Student: An arginine in the first helix of the target, an HTH domain-containing protein from Halorubrum, sits among the light-chain loops of an antibody Fv.

The target sequence is: MSDTRQNFLTVLTSIAVWTEEQRRGFTVSELAEHTYGVSERTVRRCVRDLQQDGFVKKREDGLYYPLMTIQPSIFHP

The starting Fv is: VH: QVQLQQSGAELVKPGASVKLSCTPSGFVFNVPFMQWVKQRPEQGLEWIGRIAPNFGIIKYDPKFQGKATITADTSSNTAYLQLSSLTSEDTAVYYCASSDLKNLNLFALAYWGQGTTVTVSS VL: DIEMTQSPSSLGVSVGEKVTMSCKSSQNLSGSDGLDIFLAWYQQKPGQSPKLLIYWIDYRHSGVPDRFTGTGSGTDFTLTISSVKAEDLAVYYCQQSRGGLFTFGAGTKLELK

Predicted complex (target, then binder):
Amino acid sequence: MSDTRQNFLTVLTSIAVWTEEQRRGFTVSELAEHTYGVSERTVRRCVRDLQQDGFVKKREDGLYYPLMTIQPSIFHP
Amino acid sequence: QVQLQQSGAELVKPGASVKLSCTPSGFVFNVPFMQWVKQRPEQGLEWIGRIAPNFGIIKYDPKFQGKATITADTSSNTAYLQLSSLTSEDTAVYYCASSDLKNLNLFALAYWGQGTTVTVSS
Amino acid sequence: DIEMTQSPSSLGVSVGEKVTMSCKSSQNLSGSDGLDIFLAWYQQKPGQSPKLLIYWIDYRHSGVPDRFTGTGSGTDFTLTISSVKAEDLAVYYCQQSRGGLFTFGAGTKLELK
Repeated sequence: MSDTRQNFLTVLTSIAVWTEEQRRGFTVSELAEHTYGVSERTVRRCVRDLQQDGFVKKREDGLYYPLMTIQPSIFHP
Repeated sequence: QVQLQQSGAELVKPGASVKLSCTPSGFVFNVPFMQWVKQRPEQGLEWIGRIAPNFGIIKYDPKFQGKATITADTSSNTAYLQLSSLTSEDTAVYYCASSDLKNLNLFALAYWGQGTTVTVSS
Repeated sequence: DIEMTQSPSSLGVSVGEKVTMSCKSSQNLSGSDGLDIFLAWYQQKPGQSPKLLIYWIDYRHSGVPDRFTGTGSGTDFTLTISSVKAEDLAVYYCQQSRGGLFTFGAGTKLELK
């Protein structure tokens, strides 16, 4: 798996863990702080892709929310 | 066992409307990100649109705006596709489909309903 | 919007033959930082719903035999069947998911010679 794909998977997993544990939306800075081995710039780009493609939404409170329940898993061998 | 159960076949007259349903089972917590796909007889697949039910956020392919209306009822865990002003061009099988949220493949359709045949007869 | 072009439209094969089919997008499907995940492949047998074969360009969905291989990047993508079995006779569709809309190709029909 490429570093770019691995980073994207790591960010997705962090969103799922955040949502389950914190039960609220996140800022890019908050998510990045809980995403080991991935820079805040990379987290921001991943969140942008997810928002552009309709899987997260930034609400009026300034926080990002997933539009569906995401379960953390390892999905590749 | 994730399943998408669709409503039965429809025989309808031109100019009428029809409302198709899709009820998921085996998904964790909420109605999944639900997508609709059209397939005319012996033709390819056409994406119609999708709904994010928890927020009521809907996106359509522009060619289906005004033809299709996608809704969901989170209390009954059911998604709907309404087709208006039916013509012979609307005769097709309509599928609902969704991603596999366990495997994080959000950009692919891992689960498909059995399809609902809509026949518009003159 | 992004158009997906599949070729050939149909292909006659013998059991055991290696098969390659093409999917091309009108726009680059890479995301941020060259992220390549926005292409999937589906198999549809007569009278059945489509089934997911490949997602993220080259990742096999659960239960898909390893004779099916996806490759490609950017605008050019390929599905390969290393040794065709009779059960592989179907229509194969590619699908892009970049830019907020999904688009299917017109399909490649695999037929027995």

How do they meet?

Tutor: Numbering sequentially along each chain, that arginine is target R5. The light chain covers it along with target F8, R45, D49 and D53, while the heavy chain covers target L12, F55 and L67 to T69. All structures and binding changes here are computed rather than measured.

Student: Does heavy-chain K102F + light-chain F38I improve complementarity with the target?

Tutor: No, predicted binding worsens greatly, so the parent sequence, the best so far, stays. In it, heavy-chain K102 grazes target Q71 and light-chain F38 rests against target D53. The variant cannot be placed reliably, so its contacts offer no explanation.

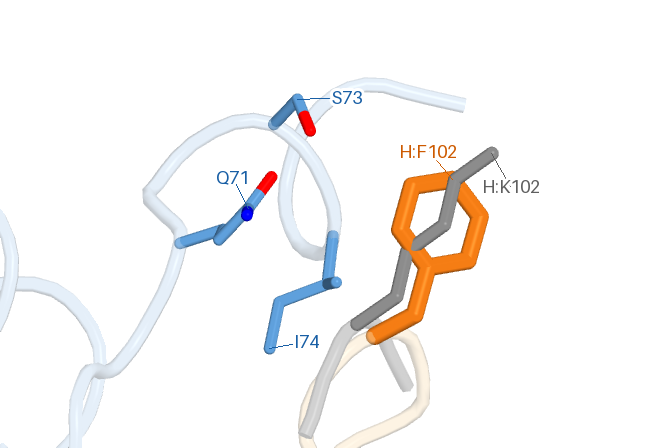
Heavy-chain K102F near target Q71, S73 and I74, with the old side chain gray, the new one orange and target residues blue. Throughout, dashed lines are the polar contacts of just the one model drawn; only those that persist from model to model count as bonds in the text.

Student: Is complex formation favoured or disfavoured by heavy-chain N30L + I57Q?

Tutor: Neither; the prediction is about the same, and both substitutions are dropped. Heavy-chain L30 loses the asparagine's hydrogen bond to target T69. Heavy-chain Q57 still lies against target L67 but leaves target K57. Those lost contacts apparently matter little here.

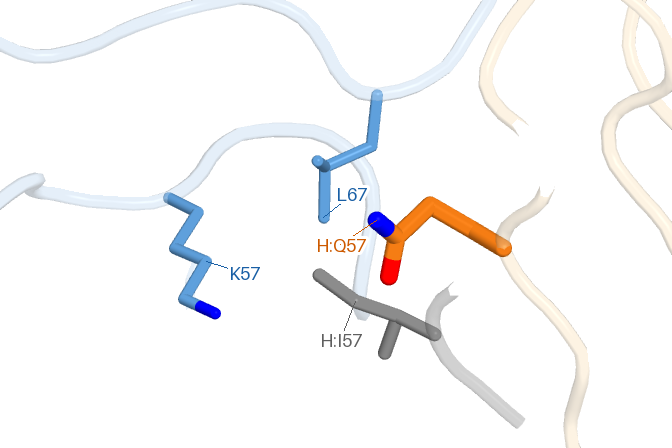
Heavy-chain I57Q beside target K57 and L67.

Student: Would heavy-chain F55H + light-chain G34Y bind weaker than the parent sequence, or stronger?

Tutor: Stronger, the prediction says, and both carry forward. Heavy-chain H55 keeps a ring against target L67 and hydrogen-bonds to target R59, where phenylalanine only packs. Light-chain position 34 skims target T4 either way. The new bond may help, but this round cannot separate the substitutions.

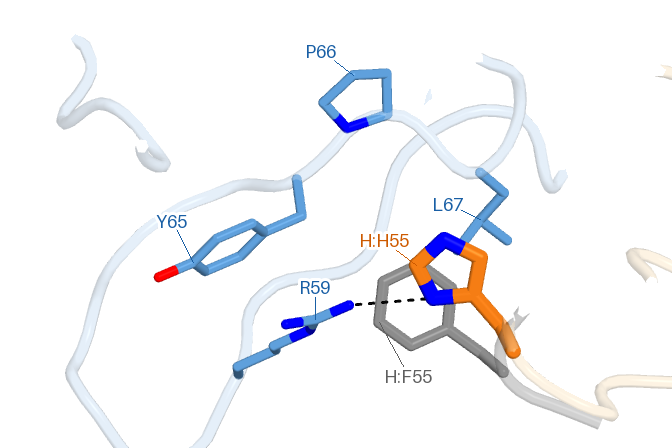
Heavy-chain F55H with target R59, Y65, P66 and L67.

Student: Does heavy-chain V31S + L104Y improve the fit?

Tutor: Yes, modelled binding improves, and both are kept. Heavy-chain L104 touches target L12 and T13. Tyrosine spans target L9, L12 and I70 and hydrogen-bonds to T13 and the S73 backbone. Heavy-chain S31 loosens the valine's contact with target T69. A large ring with a polar tip plausibly suits this partly nonpolar surface, though serine may contribute.

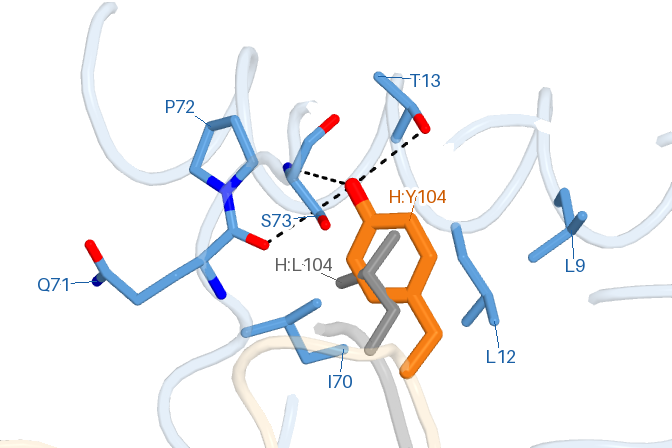
Heavy-chain L104Y among target L9, L12, T13, I70 and S73.

Student: Does heavy-chain I57E favour or disfavour the complex?

Tutor: It is predicted to favour it, and joins the parent sequence. Isoleucine here contacts only target L67; glutamate keeps that contact and adds a salt bridge to target K57. Charge is the likely reason, since the similarly shaped but neutral glutamine brings no gain in its paired round.

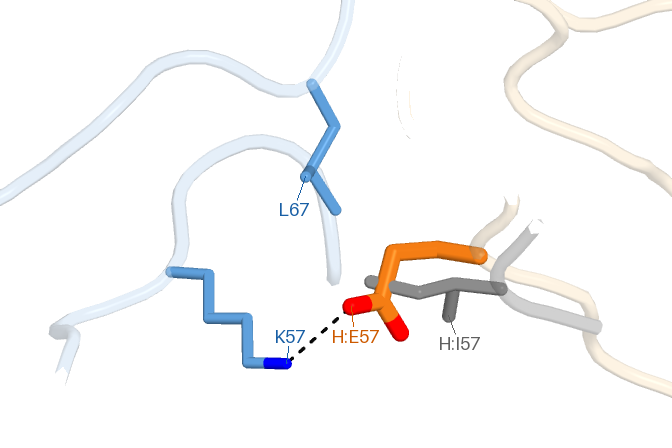
Heavy-chain I57E beside target K57 and L67.

Student: Would heavy-chain Y104M + light-chain D36N bind weaker or stronger?

Tutor: Weaker binding is expected, so neither is kept. Methionine still reaches target L9 and L12, and touches F75, but lacks the tyrosine's I70 contact and hydrogen bonds. Light-chain N36 preserves the backbone hydrogen bond to target R5. That points toward losing tyrosine, although removing a negative charge near R5 could also matter.

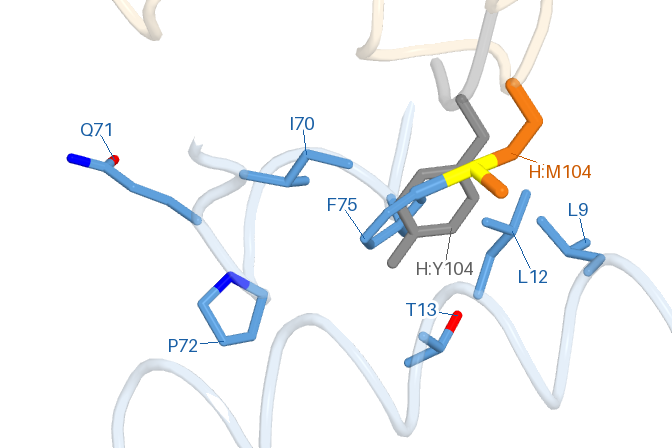
Heavy-chain Y104M among target L9, L12, T13, I70 and F75.

Student: Does heavy-chain Y104V + light-chain F38I improve complementarity?

Tutor: No, computed binding falls sharply, and the parent sequence stands. The short valine touches target L9 and F75, giving up L12, I70 and the hydrogen bonds. Light-chain position 38 only brushes target D53 before and after. Still, both rounds containing light-chain F38I fare very badly, so valine cannot take all the blame.

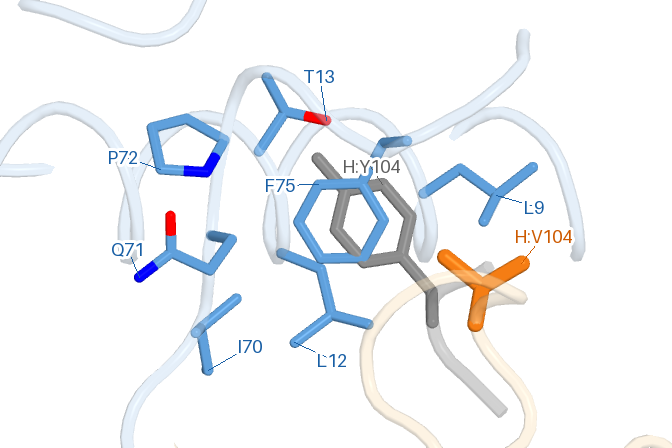
Heavy-chain Y104V with target L9, L12, T13, I70 and F75.

Student: Is complex formation favoured or disfavoured by heavy-chain K102S + light-chain G99N?

Tutor: Favoured, by prediction, and both carry forward. Light-chain N99 keeps the glycine's backbone hydrogen bond to target D53, and its amide adds one to target Q52. Heavy-chain position 102 loses its backbone bond to target S73. Elsewhere, heavy-chain S31 gains a backbone bond with target T69, while heavy-chain Y104 loses its bond to target T13. The amide is a plausible but unisolated contributor.

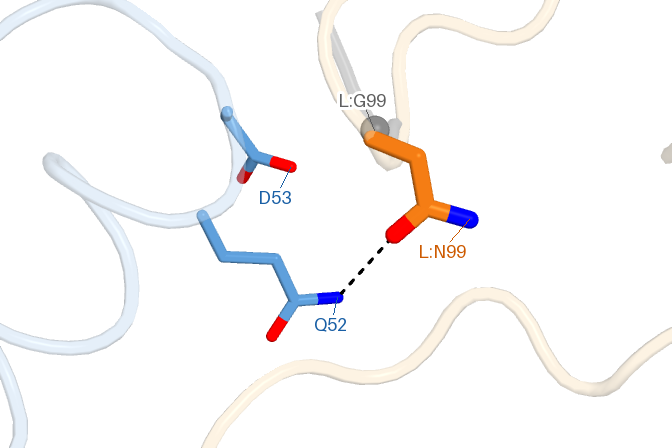
Light-chain G99N beside target Q52 and D53.

Student: Would heavy-chain R50P + light-chain G31Y weaken or strengthen binding?

Tutor: They are predicted to weaken it greatly and are discarded. Heavy-chain R50 only grazes target G54, as light-chain G31 does target D49, and the variant has no dependable structure with the target. Proline might distort the strand, or tyrosine crowd the loop, but that is conjecture.

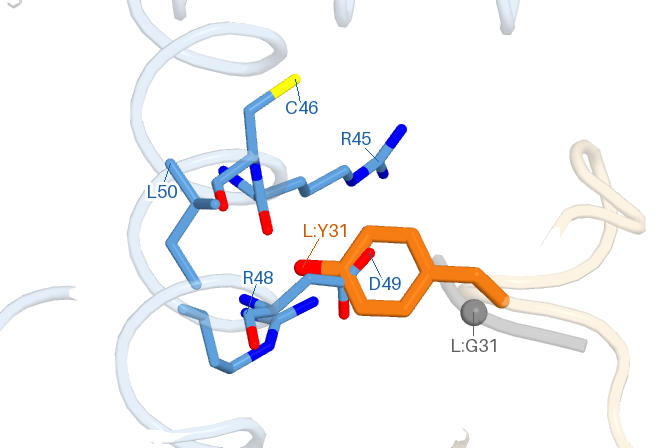
Light-chain G31Y, laid onto the parent sequence's pose, near target R45, R48 and D49.

Student: Does light-chain D33S + L35G make the interface more complementary?

Tutor: No, predicted binding worsens, and neither stays. Light-chain D33 forms a salt bridge with target R45, and light-chain L35 nestles against target T4, R5 and F8. Serine instead hydrogen-bonds to target R45, C46 and D49, but neighbouring light-chain S32 loses its bonds to D49, and glycine scarcely reaches T4. The new bonds apparently fail to repay these losses.

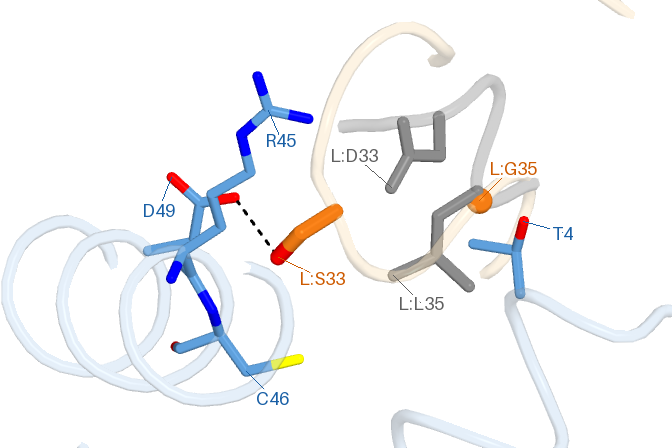
Light-chain D33S + L35G, with the old binder laid onto the new pose, near target T4, R45, C46 and D49.

Student: Is the complex favoured or disfavoured by light-chain L35G alone?

Tutor: Disfavoured in the model, so leucine stays. Its packing against target T4, R5 and F8 disappears, and heavy-chain F107 also loses target F8 and F55. This round isolates the leucine, which seems to support a nonpolar cluster shared by both chains.

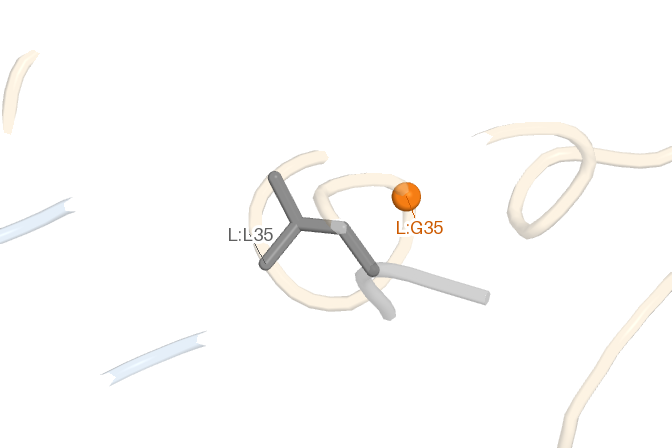
Light-chain L35G, with the old binder laid onto the new pose and no target residue close enough to draw.

Student: Would heavy-chain S102E + L106G bind weaker than the parent sequence, or stronger?

Tutor: Weaker, as computed, and both are dropped. Heavy-chain E102 gains a backbone bond to target S73, where serine has no lasting contact, but glycine abandons the leucine's packing against target L12 and F55. Uncovering that nonpolar patch is the likelier cost.

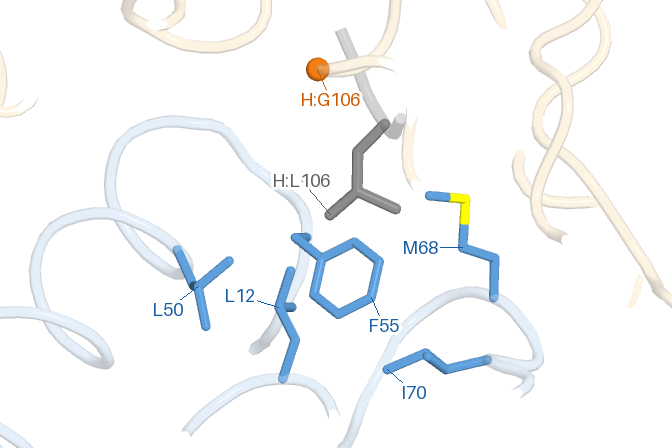
Heavy-chain L106G with target L12, L50, F55, M68 and I70.

Student: Does light-chain S32K + R98Y improve the fit?

Tutor: No, expected binding is far worse, and the parent sequence remains. Light-chain S32 hydrogen-bonds to target R48 and D49, while light-chain R98 bonds to target Q52 and pairs its charge with D53. No trustworthy arrangement emerges for the variant. Placing lysine near target R45 and R48 and removing a salt bridge could each hurt.

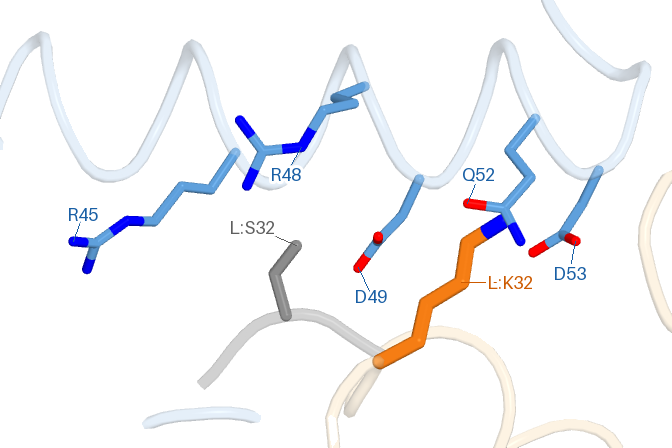
Light-chain S32K, laid onto the parent sequence's pose, near target R45, R48, D49 and D53.

Student: Does heavy-chain S31G + light-chain D36G favour or disfavour complex formation?

Tutor: Formation is predicted to be disfavoured, so neither is kept. Heavy-chain position 31 loses its packing and backbone bond with target T69, and light-chain position 36 its backbone bond to target R5. Glycine retains those backbone atoms, so added loop flexibility may be responsible.

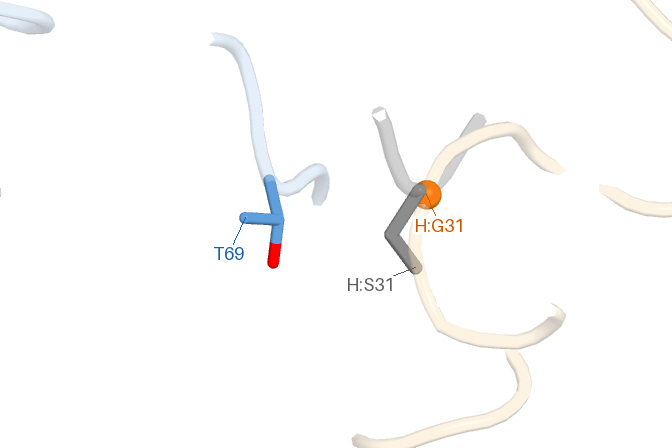
Heavy-chain S31G beside target T69.

Student: Would heavy-chain F29L + H55F bind weaker or stronger?

Tutor: Probably neither; predicted binding is roughly equal, and the parent sequence is retained. Heavy-chain L29 still lies against target Q71 and heavy-chain F55 against target L67, though hydrogen bonds to Q71 and the target P66 backbone vanish. This cautions against crediting histidine alone for the earlier gain.

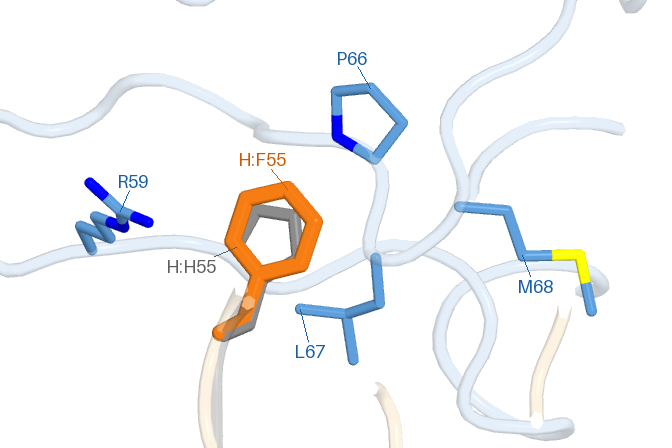
Heavy-chain H55F with target R59, P66, L67 and M68.

Student: Which design is best overall?

Tutor: The one carrying heavy-chain V31S + F55H + I57E + K102S + L104Y and light-chain G34Y + G99N. It is predicted to bind far better than the start, with a confidently modelled interface.

Its sequence is: VH: QVQLQQSGAELVKPGASVKLSCTPSGFVFNSPFMQWVKQRPEQGLEWIGRIAPNHGEIKYDPKFQGKATITADTSSNTAYLQLSSLTSEDTAVYYCASSDLSNYNLFALAYWGQGTTVTVSS VL: DIEMTQSPSSLGVSVGEKVTMSCKSSQNLSGSDYLDIFLAWYQQKPGQSPKLLIYWIDYRHSGVPDRFTGTGSGTDFTLTISSVKAEDLAVYYCQQSRNGLFTFGAGTKLELK

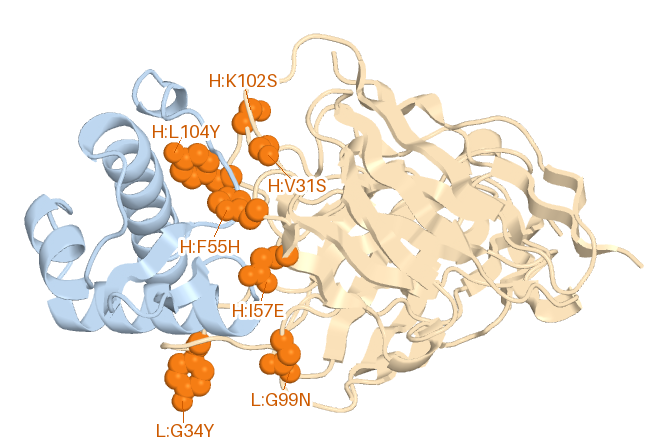
The final complex, with the target pale blue, the binder pale orange and side chains that differ from the start as orange spheres.

Student: What does this target want from a binder?

Tutor: The predictions favour nonpolar cover over target F8, L9, L12 and F55: leucine at light-chain 35 and heavy-chain 106, phenylalanine at heavy-chain 107, and tyrosine at heavy-chain 104. Around that patch they favour matched charges, with heavy-chain E57 facing target K57, and light-chain D33, D58 and R98 facing target R45, R5 and D53 respectively. Small polar residues supply hydrogen bonds: heavy-chain S31 to target T69, light-chain S32 to target D49, and light-chain N99 to target Q52. Only heavy-chain E57 and light-chain L35 are supported by single substitutions; the rest is inferred from pairs or contacts.

The predictions argue against glycine in place of these contact residues, and against shrinking heavy-chain Y104. The steepest predicted losses come from pairs that replace light-chain F38 or R98, put proline at heavy-chain 50, or add bulk at light-chain 31 or 32, so those changes are best avoided too.